Student: The target is a type II toxin-antitoxin system RelE/ParE family toxin from Treponema: MKFKVEKLEAAISEISVLEQTQQDLLASEYKTIEEDGIEFVRVKHLQGKIFEIKSNELRSLFKYQPEKIILIGVVFVKKTQKTPKDKIKVAKKRLKED

The starting design is a minibinder of 94 residues: QNIARDLVRIFEESPLSVYQLIQKVGEAADEIAAEEGLEDQADEELPEAAAIIEVLQALAHNRGNSSFDAEAYIFRVTEGLNPRHIRRILRALQ

Predicted starting complex, target first:
């Protein structure tokens, strides 16, 4: 099933400061979603309508939108096992979810 | 009572896409977390929800693959997990 991946401006900014190989990996992951479908990337549910794509050490927090749109709200490098509650809170705020 | 057989049947008979099923898993996981007071757990995914999402993606990825033993796969992935949570989530998918 094909989707369109869209990104909030803040997520674009977060991607832009990653290493080039990390940016290339995310671009490849998002292209896979658009061309092949969400079942071909690692997805995790966080809270409410906020989901996570796991791409090696990178995390893209997103929500599903109507018309098969995946909206990326937060991108970060997960460096610890402790869950970053602040990232989920930021994603909810940016994506306007509870 | 056979979690693996039930999940395969749900996937095969459901009119919903894999991503719609994943969304329903998330909704059920939120309800379980709220009922059990786990809402303040950081980004820790409910283990049963994580397992079911992984299974749904594997089932979608392996459509038409007669070499994929879905029930054996599900059994291994769900081993040791809370069967009450798994059944609650499966009920939400039906």
């Amino acid at each position: 099933m094909k989707f369109k991946v869209e990104k909030l401006e803040a997520a674009i900014s977060e991607i832009s400061v990653l290493e080039q190989t990390q940016q290339d990996l995310l671009a490849s992951e998002y292209k896979t979603i658009e061309e092949d479908g969400i079942e071909f990337v690692r997805v995790k549910h966080l809270q409410g309508k906020i989901f996570e794509i796991k791409s090696n050490e990178l995390r893209s927090l997103f929500k599903y939108q109507p018309e098969k749109i995946i909206l990326i709200g937060v991108v970060f490098v997960k460096k610890t096992q402790k869950t970053p509650k602040d990232k989920i809170k930021v994603a909810k705020k940016r994506l306007k979810e509870d | 009572q056979n979690i693996a057989r039930d999940l395969v049947r749900i996937f095969e008979e459901s009119p919903l896409s894999v991503y719609q099923l994943i969304q329903k898993v998330g909704e059920a996981a939120d309800e379980i977390a709220a009922e059990e007071g786990l809402e303040d757990q950081a980004d820790e995914e409910l283990p049963e929800a994580a397992a079911i999402i992984e299974v749904l993606q594997a089932l979608a990825h392996n459509r038409g693959n007669s070499s994929f033993d879905a029930e054996a796969y599900i059994f291994r992935v769900t081993e040791g997990l809370n069967p009450r949570h798994i059944r609650r989530i499966l009920r939400a998918l039906q």

Where do they meet?

Tutor: Mainly along binder helices 2 and 3. On helix 2, Tyr19, Ile22 and Gln23 cover a patch formed by the target's Phe3, Phe51 and Tyr64, while Asp30 hydrogen bonds to the backbone of target Gly48. On helix 3, Gln57, Ala60 and His61 meet the target stretch from Ile38 to Val41. The binder loop between these helices reaches the target's Lys44, His45 and Lys85.

Every structure and outcome here is computed, with no binding measurements behind it. Each candidate is made from, and compared with, the best design so far, called the template.

Student: What happens with Gly26 to Ala, in helix 2?

Tutor: It is predicted to destabilize the complex greatly. Gly26 just grazes target His45, and with alanine no reliable binding arrangement emerges. The helix probably lies too close to the target here to fit even a methyl group.

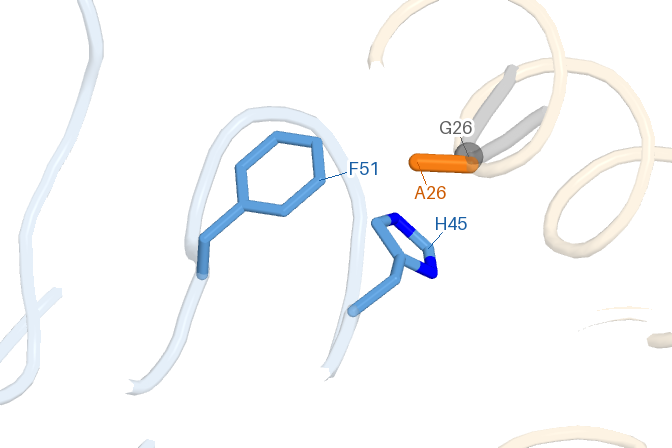
Gly26 to Ala, overlaid on the template's pose, with the old residue gray, the new orange, and target His45 and Phe51 blue. Throughout, dashed lines are the polar contacts of just the one model drawn; the description keeps to bonds found in a majority of the models.

Student: And Asp30 to Trp with Glu39 to Trp?

Tutor: Predicted affinity is lower. In the template, Asp30 bonds to target Gly48 and the binder's loop residue Glu39 brushes target Gln47. The candidate cannot be placed with confidence. Either bulky indole could be responsible.

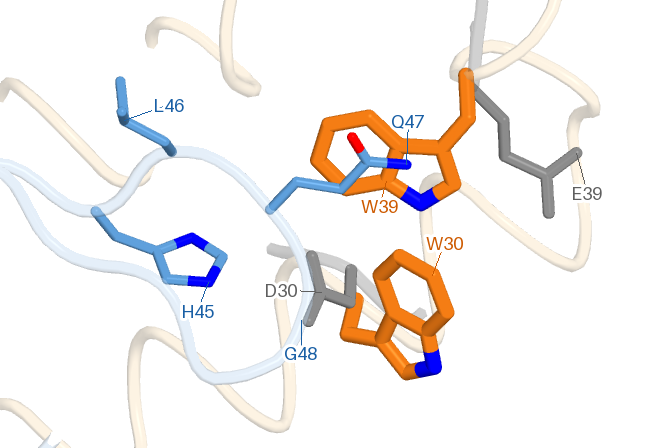
Asp30 to Trp and Glu39 to Trp, with target His45, Leu46, Gln47 and Gly48.

Student: What about Asp40 to Glu and Gln41 to Arg, in the loop?

Tutor: The pair is predicted to be tolerated, without improving on the template. Position 40 trades a backbone hydrogen bond to target Lys85 for a glancing contact, and position 41 has no steady partner either way. Binder Glu45 gains packing against target His45, perhaps compensating.

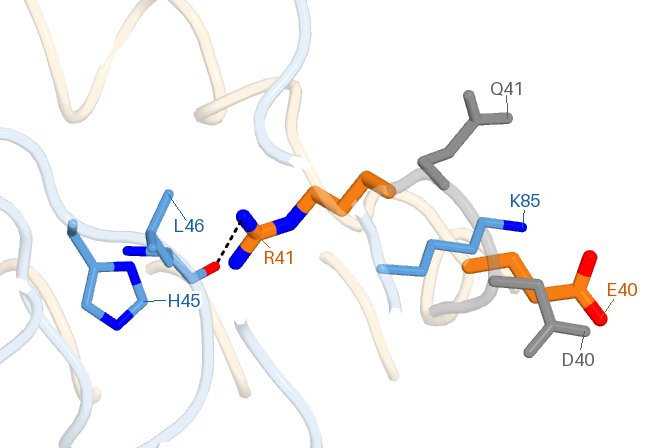
Asp40 to Glu and Gln41 to Arg, with target His45, Leu46 and Lys85.

Student: Ile22 to Val together with Gln57 to Val?

Tutor: That is computed to be highly unfavorable. Ile22 rests on target Phe51, and Gln57 hydrogen bonds to the backbone of target Ile38 and Val41. Valine shortens the first side chain and removes the second's amide. The new contacts are uncertain, and this candidate cannot separate the two effects.

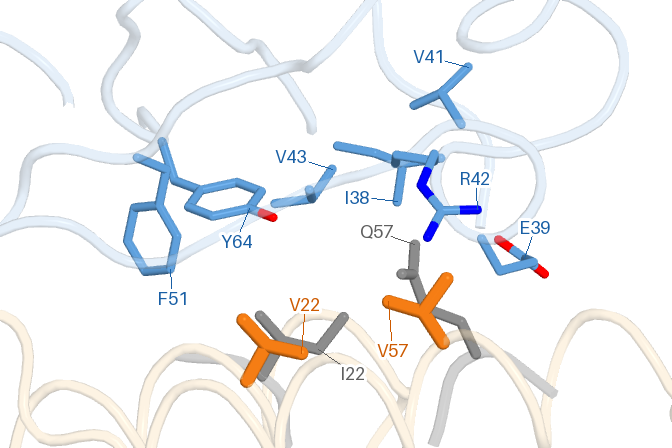
Gln57 to Val and Ile22 to Val, with target Ile38, Val41, Phe51 and Tyr64.

Student: How about Asp30 to Ser with Ile53 to Val?

Tutor: Predicted affinity is much lower, and the binder has no dependable placement. Serine may be too short to reach target Gly48, while valine trims a helix 3 residue that lightly touches target Val43 and His45. Either could matter.

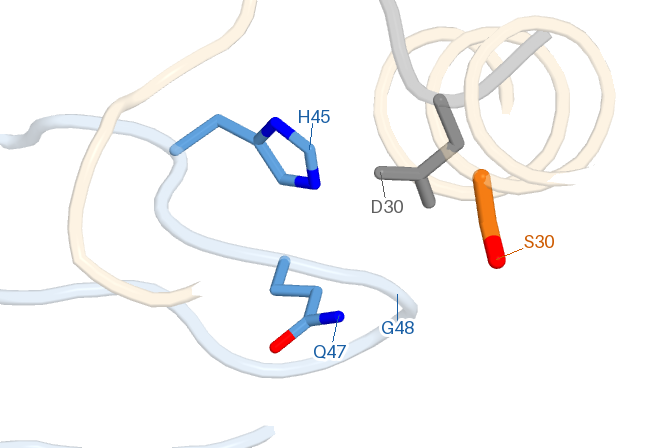
Asp30 to Ser, with target His45, Gln47 and Gly48.

Student: And Asp30 to Glu with Gln57 to Met?

Tutor: They are predicted to be severely damaging, leaving the interface unresolved. Glutamate keeps the charge but moves it farther out, possibly spoiling the bond to target Gly48. Methionine is about glutamine's size but cannot donate hydrogen bonds to the target backbone.

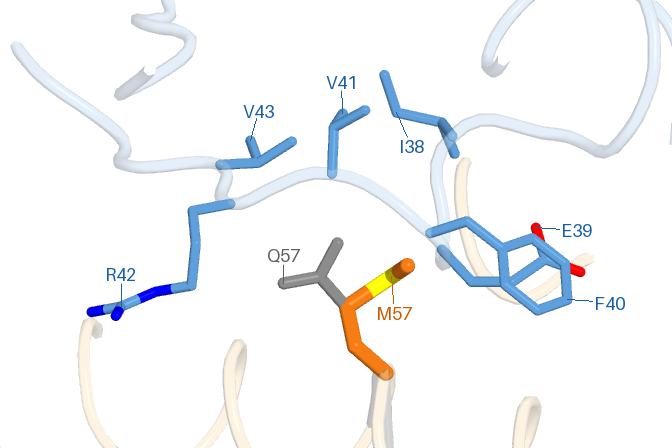
Gln57 to Met, overlaid on the template's pose, with target Ile38 through Val43.

Student: What do Ala42 to Tyr and Ile53 to Leu do?

Tutor: They are predicted to destabilize the complex. Ala42, in the loop, only skims target Gln47 and Ile88, and Ile53's contacts are similarly light. A large ring or different branching may fit poorly, but the modelled geometry is too uncertain to tell.

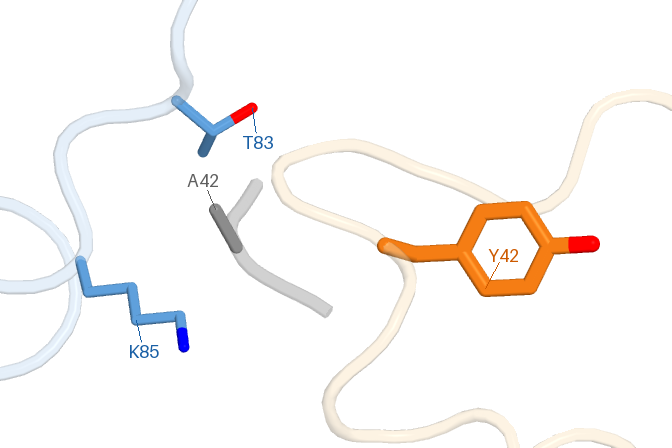
Ala42 to Tyr, overlaid on the template's pose, with target Thr83 and Lys85.

Student: What about Ala50 to Asn, in helix 3?

Tutor: This mutation is predicted to stabilize the complex, and it enters the template. Alanine has no steady contact, whereas asparagine lies against target Lys44 and His45 and hydrogen bonds to the latter's backbone. Binder Glu45 gives up its own bond to that backbone and forms a salt bridge with target Lys44. Binder Ile53 also settles against target His45, and Gln57 adds a bond to the backbone of target Val43. A short amide seems well suited to this strand's available backbone groups.

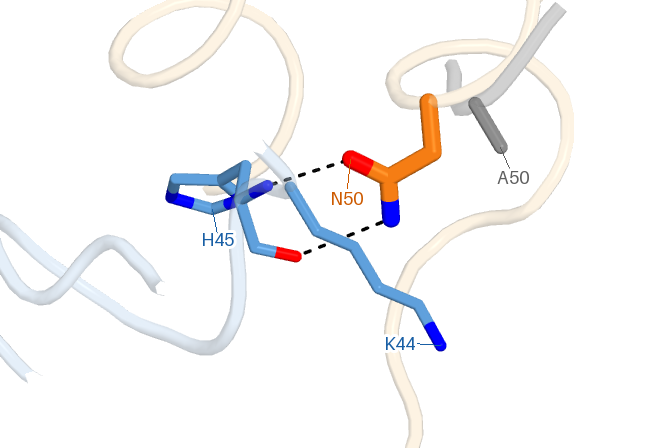
Ala50 to Asn, with target Lys44 and His45.

Student: Next, Glu44 to Gln with Gln57 to Trp?

Tutor: Predicted affinity falls sharply, with no trustworthy arrangement of the complex. In the template, loop residue Glu44 pairs with target Lys82, and Gln57 bonds to the backbone of target Ile38, Val41 and Val43. The mutations remove a charge and replace that amide with a bulky ring, which is unlikely to reproduce its bonds.

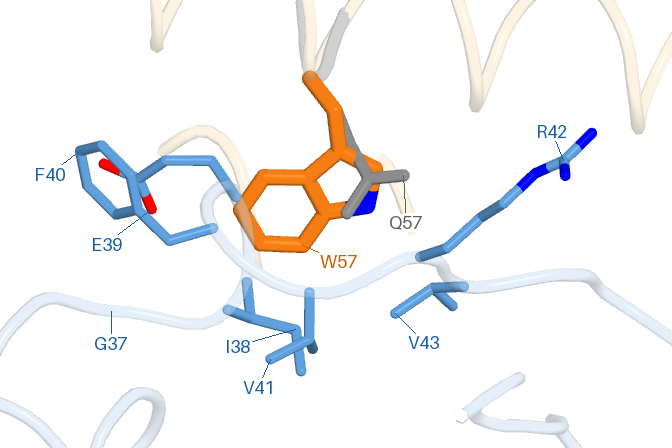
Gln57 to Trp, overlaid on the template's pose, with target Gly37 through Val43.

Student: And Tyr19 to Asp, in helix 2?

Tutor: It is computed to be highly favorable and is carried forward. Tyrosine lies against target Phe3, Tyr64 and Lys68. Aspartate still touches both aromatic rings and makes a salt bridge with the lysine. Matching that positive charge apparently counts for more than offering a large ring.

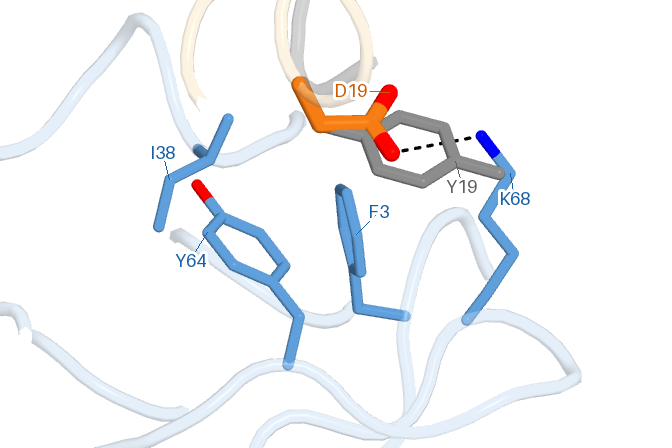
Tyr19 to Asp, with target Phe3, Ile38, Tyr64 and Lys68.

Student: What about Glu45 to Tyr, in the loop?

Tutor: Predicted affinity is about the same, so the template stays. Glutamate contacts target Lys44 and Leu46, while tyrosine instead packs against and hydrogen bonds to target Gln47. The loop loses salt bridges to target Lys44 and Lys82 but gains hydrogen bonds to Thr83 and Lys85, and the exchanges seem to cancel.

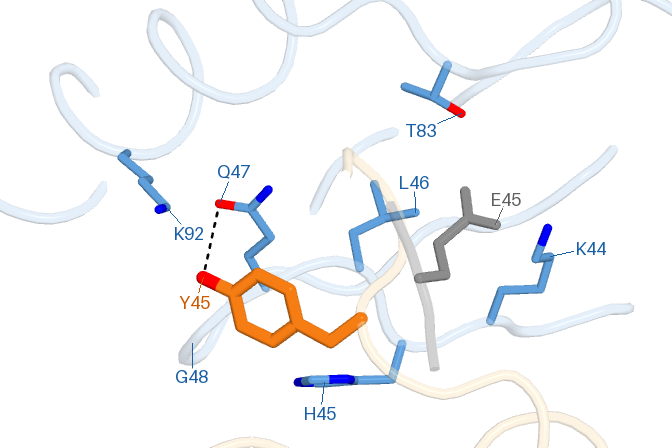
Glu45 to Tyr, with target Lys44, Leu46, Gln47 and Thr83.

Student: Asp30 to Asn together with His61 to Arg?

Tutor: The pair is predicted to be strongly advantageous, and both join the template. Asn30 keeps the bond to target Gly48 and adds one to His45, plausibly because an amide can both donate and accept. Arg61 retains histidine's packing against target Phe40 and also reaches target Glu39, bonding to its backbone. Both gain contacts, so neither can take sole credit.

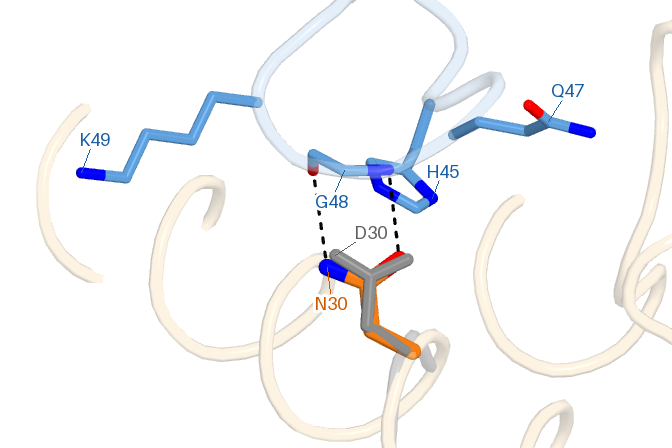
Asp30 to Asn, with target His45, Gln47, Gly48 and Lys49.

Student: How does Glu45 to His fare?

Tutor: It is computed to be neutral and is not kept. Glutamate now only brushes target Leu46. Histidine sits against it more fully, with no evident benefit.

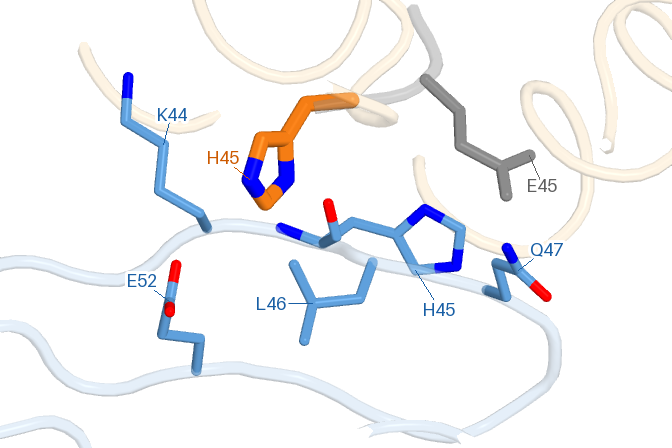
Glu45 to His, with target Lys44, His45, Leu46 and Gln47.

Student: And Glu45 to Gly with Phe75 to Asp?

Tutor: Predicted affinity is higher, making this the template. Gly45 scarcely touches target His45 and Leu46, and position 75, in helix 4, has no steady target contact before or after. However, binder Ala42 now packs against target Gln47, and binder Glu44 gains a salt bridge with target Lys78. Glycine may let the loop settle differently, though a contribution from Asp75 cannot be excluded.

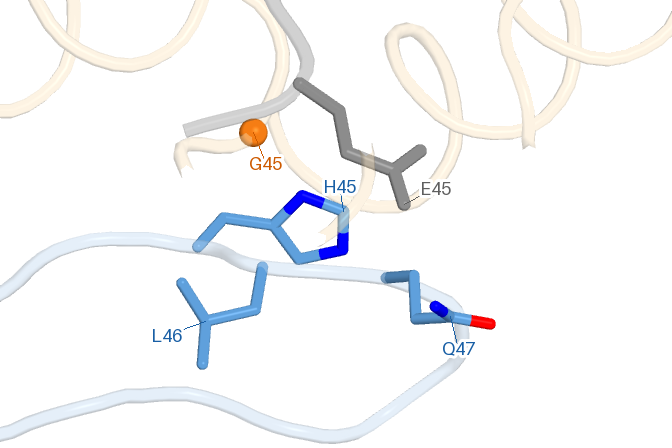
Glu45 to Gly, with target His45, Leu46 and Gln47.

Student: What about Asp43 to Gly, in the same loop?

Tutor: It is predicted to be tolerated, with no gain, so Asp43 stays. Packing against target Lys82 disappears, as do binder Glu44's salt bridges. The hydrogen bond with target Thr83 survives, presumably because it joins two backbones and needs no side chain.

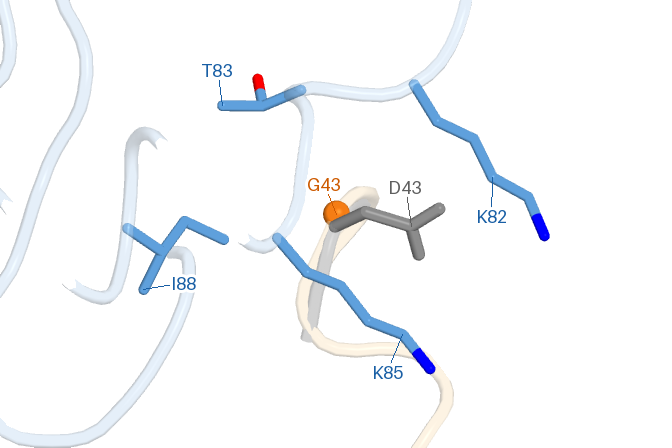
Asp43 to Gly, with target Lys82, Thr83, Lys85 and Ile88.

Student: Binder Glu39 to Ser with Ala42 to Leu?

Tutor: Predicted affinity is essentially unchanged, and the template holds. Both original residues touch target Gln47, Glu39 only faintly, and neither replacement has a steady partner. Those contacts appear dispensable.

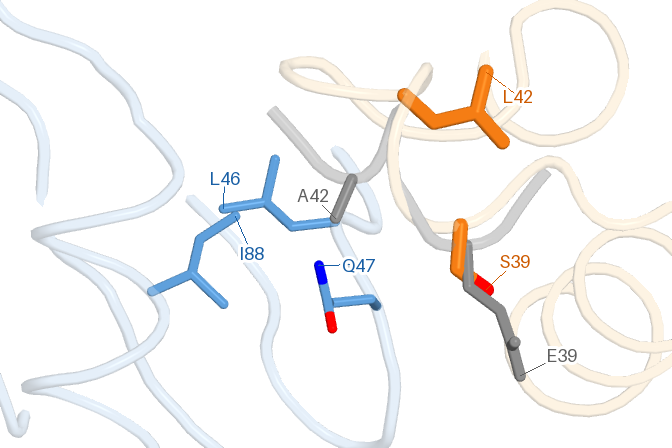
Ala42 to Leu and Glu39 to Ser, with target Leu46, Gln47 and Ile88.

Student: What of Ala29 to Val with Glu44 to Val?

Tutor: This candidate is computed to be unfavorable. Val44 loses glutamate's salt bridges to target Lys44 and Lys78, along with its packing and hydrogen bond at Lys82. In helix 2, Val29 presses on target His45, which alanine only grazes, and neighboring Asn30 loses its bond to that histidine. Either loop detachment or crowding could explain the result.

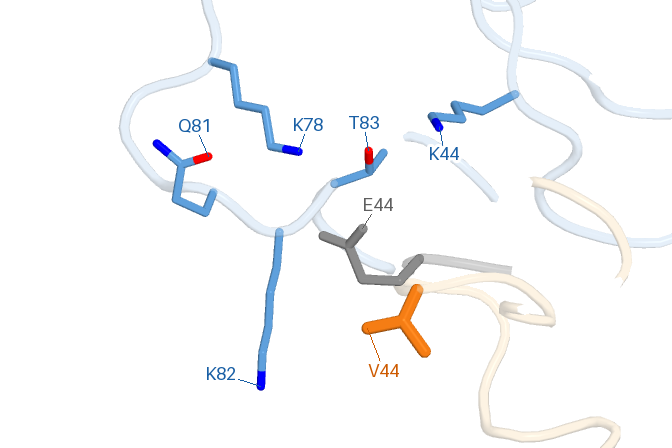
Glu44 to Val, with target Lys44, Lys78 and Lys82.

Student: And Ile22 to Val with Glu44 to Gln?

Tutor: The pair is predicted to be tolerated, about level with the template, which stays. Val22 still meets target Phe51 and adds Tyr64. Gln44 loses the salt bridges but remains against target Lys82, and its backbone bonds to target Lys44. Each mutation also appears in a damaging candidate alongside a Gln57 replacement, which points toward Gln57 as the sensitive position, although the templates differ.

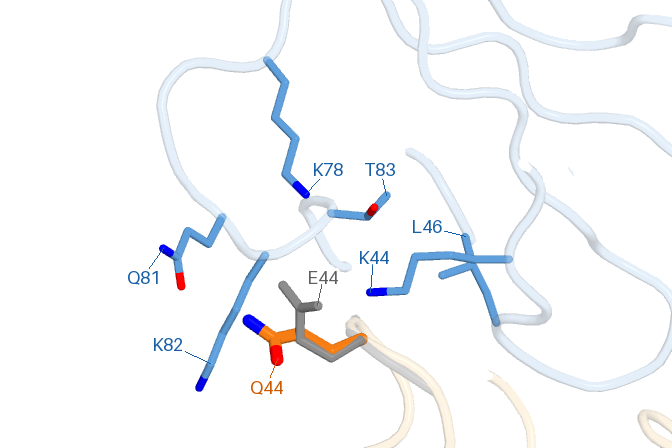
Glu44 to Gln, with target Lys44, Lys78 and Lys82.

Student: Which design is best overall?

Tutor: The one combining Tyr19 to Asp, Asp30 to Asn, Glu45 to Gly, Ala50 to Asn, His61 to Arg and Phe75 to Asp. Its predicted affinity is much higher than the starting design's, and its interface is modelled with confidence.

Its sequence is: QNIARDLVRIFEESPLSVDQLIQKVGEAANEIAAEEGLEDQADEGLPEANAIIEVLQALARNRGNSSFDAEAYIDRVTEGLNPRHIRRILRALQ

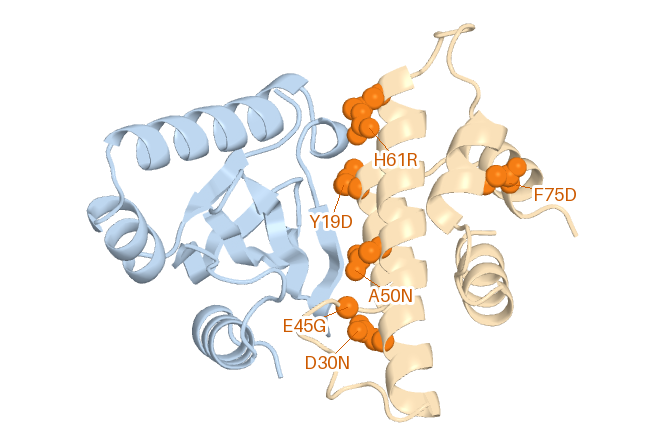
The final complex, with the target pale blue, the binder pale orange, and side chains that differ from the start as orange spheres.

Student: So what does this target want from a binder?

Tutor: The predictions favor polar side chains that hydrogen bond to its backbone: Asn50 to target His45, Gln57 to target Ile38 and Val41, and, assessed only as a pair, Asn30 to target Gly48 and Arg61 to target Glu39. They also favor aspartate at binder position 19 beside target Lys68, a branched hydrophobic residue at 22 against target Phe51, and glycine at 26.

The binder loop is more forgiving. Glutamate or glutamine at 44 maintains contact with target Lys82, the loop's salt bridges appear optional, and position 45 needs no side chain. The predictions argue against adding bulk at 26 or removing the amide at 57. More tentatively, since these mutations come in pairs, they discourage Trp, Ser or Glu at 30, replacing Ile53, and valine at 29 or 44.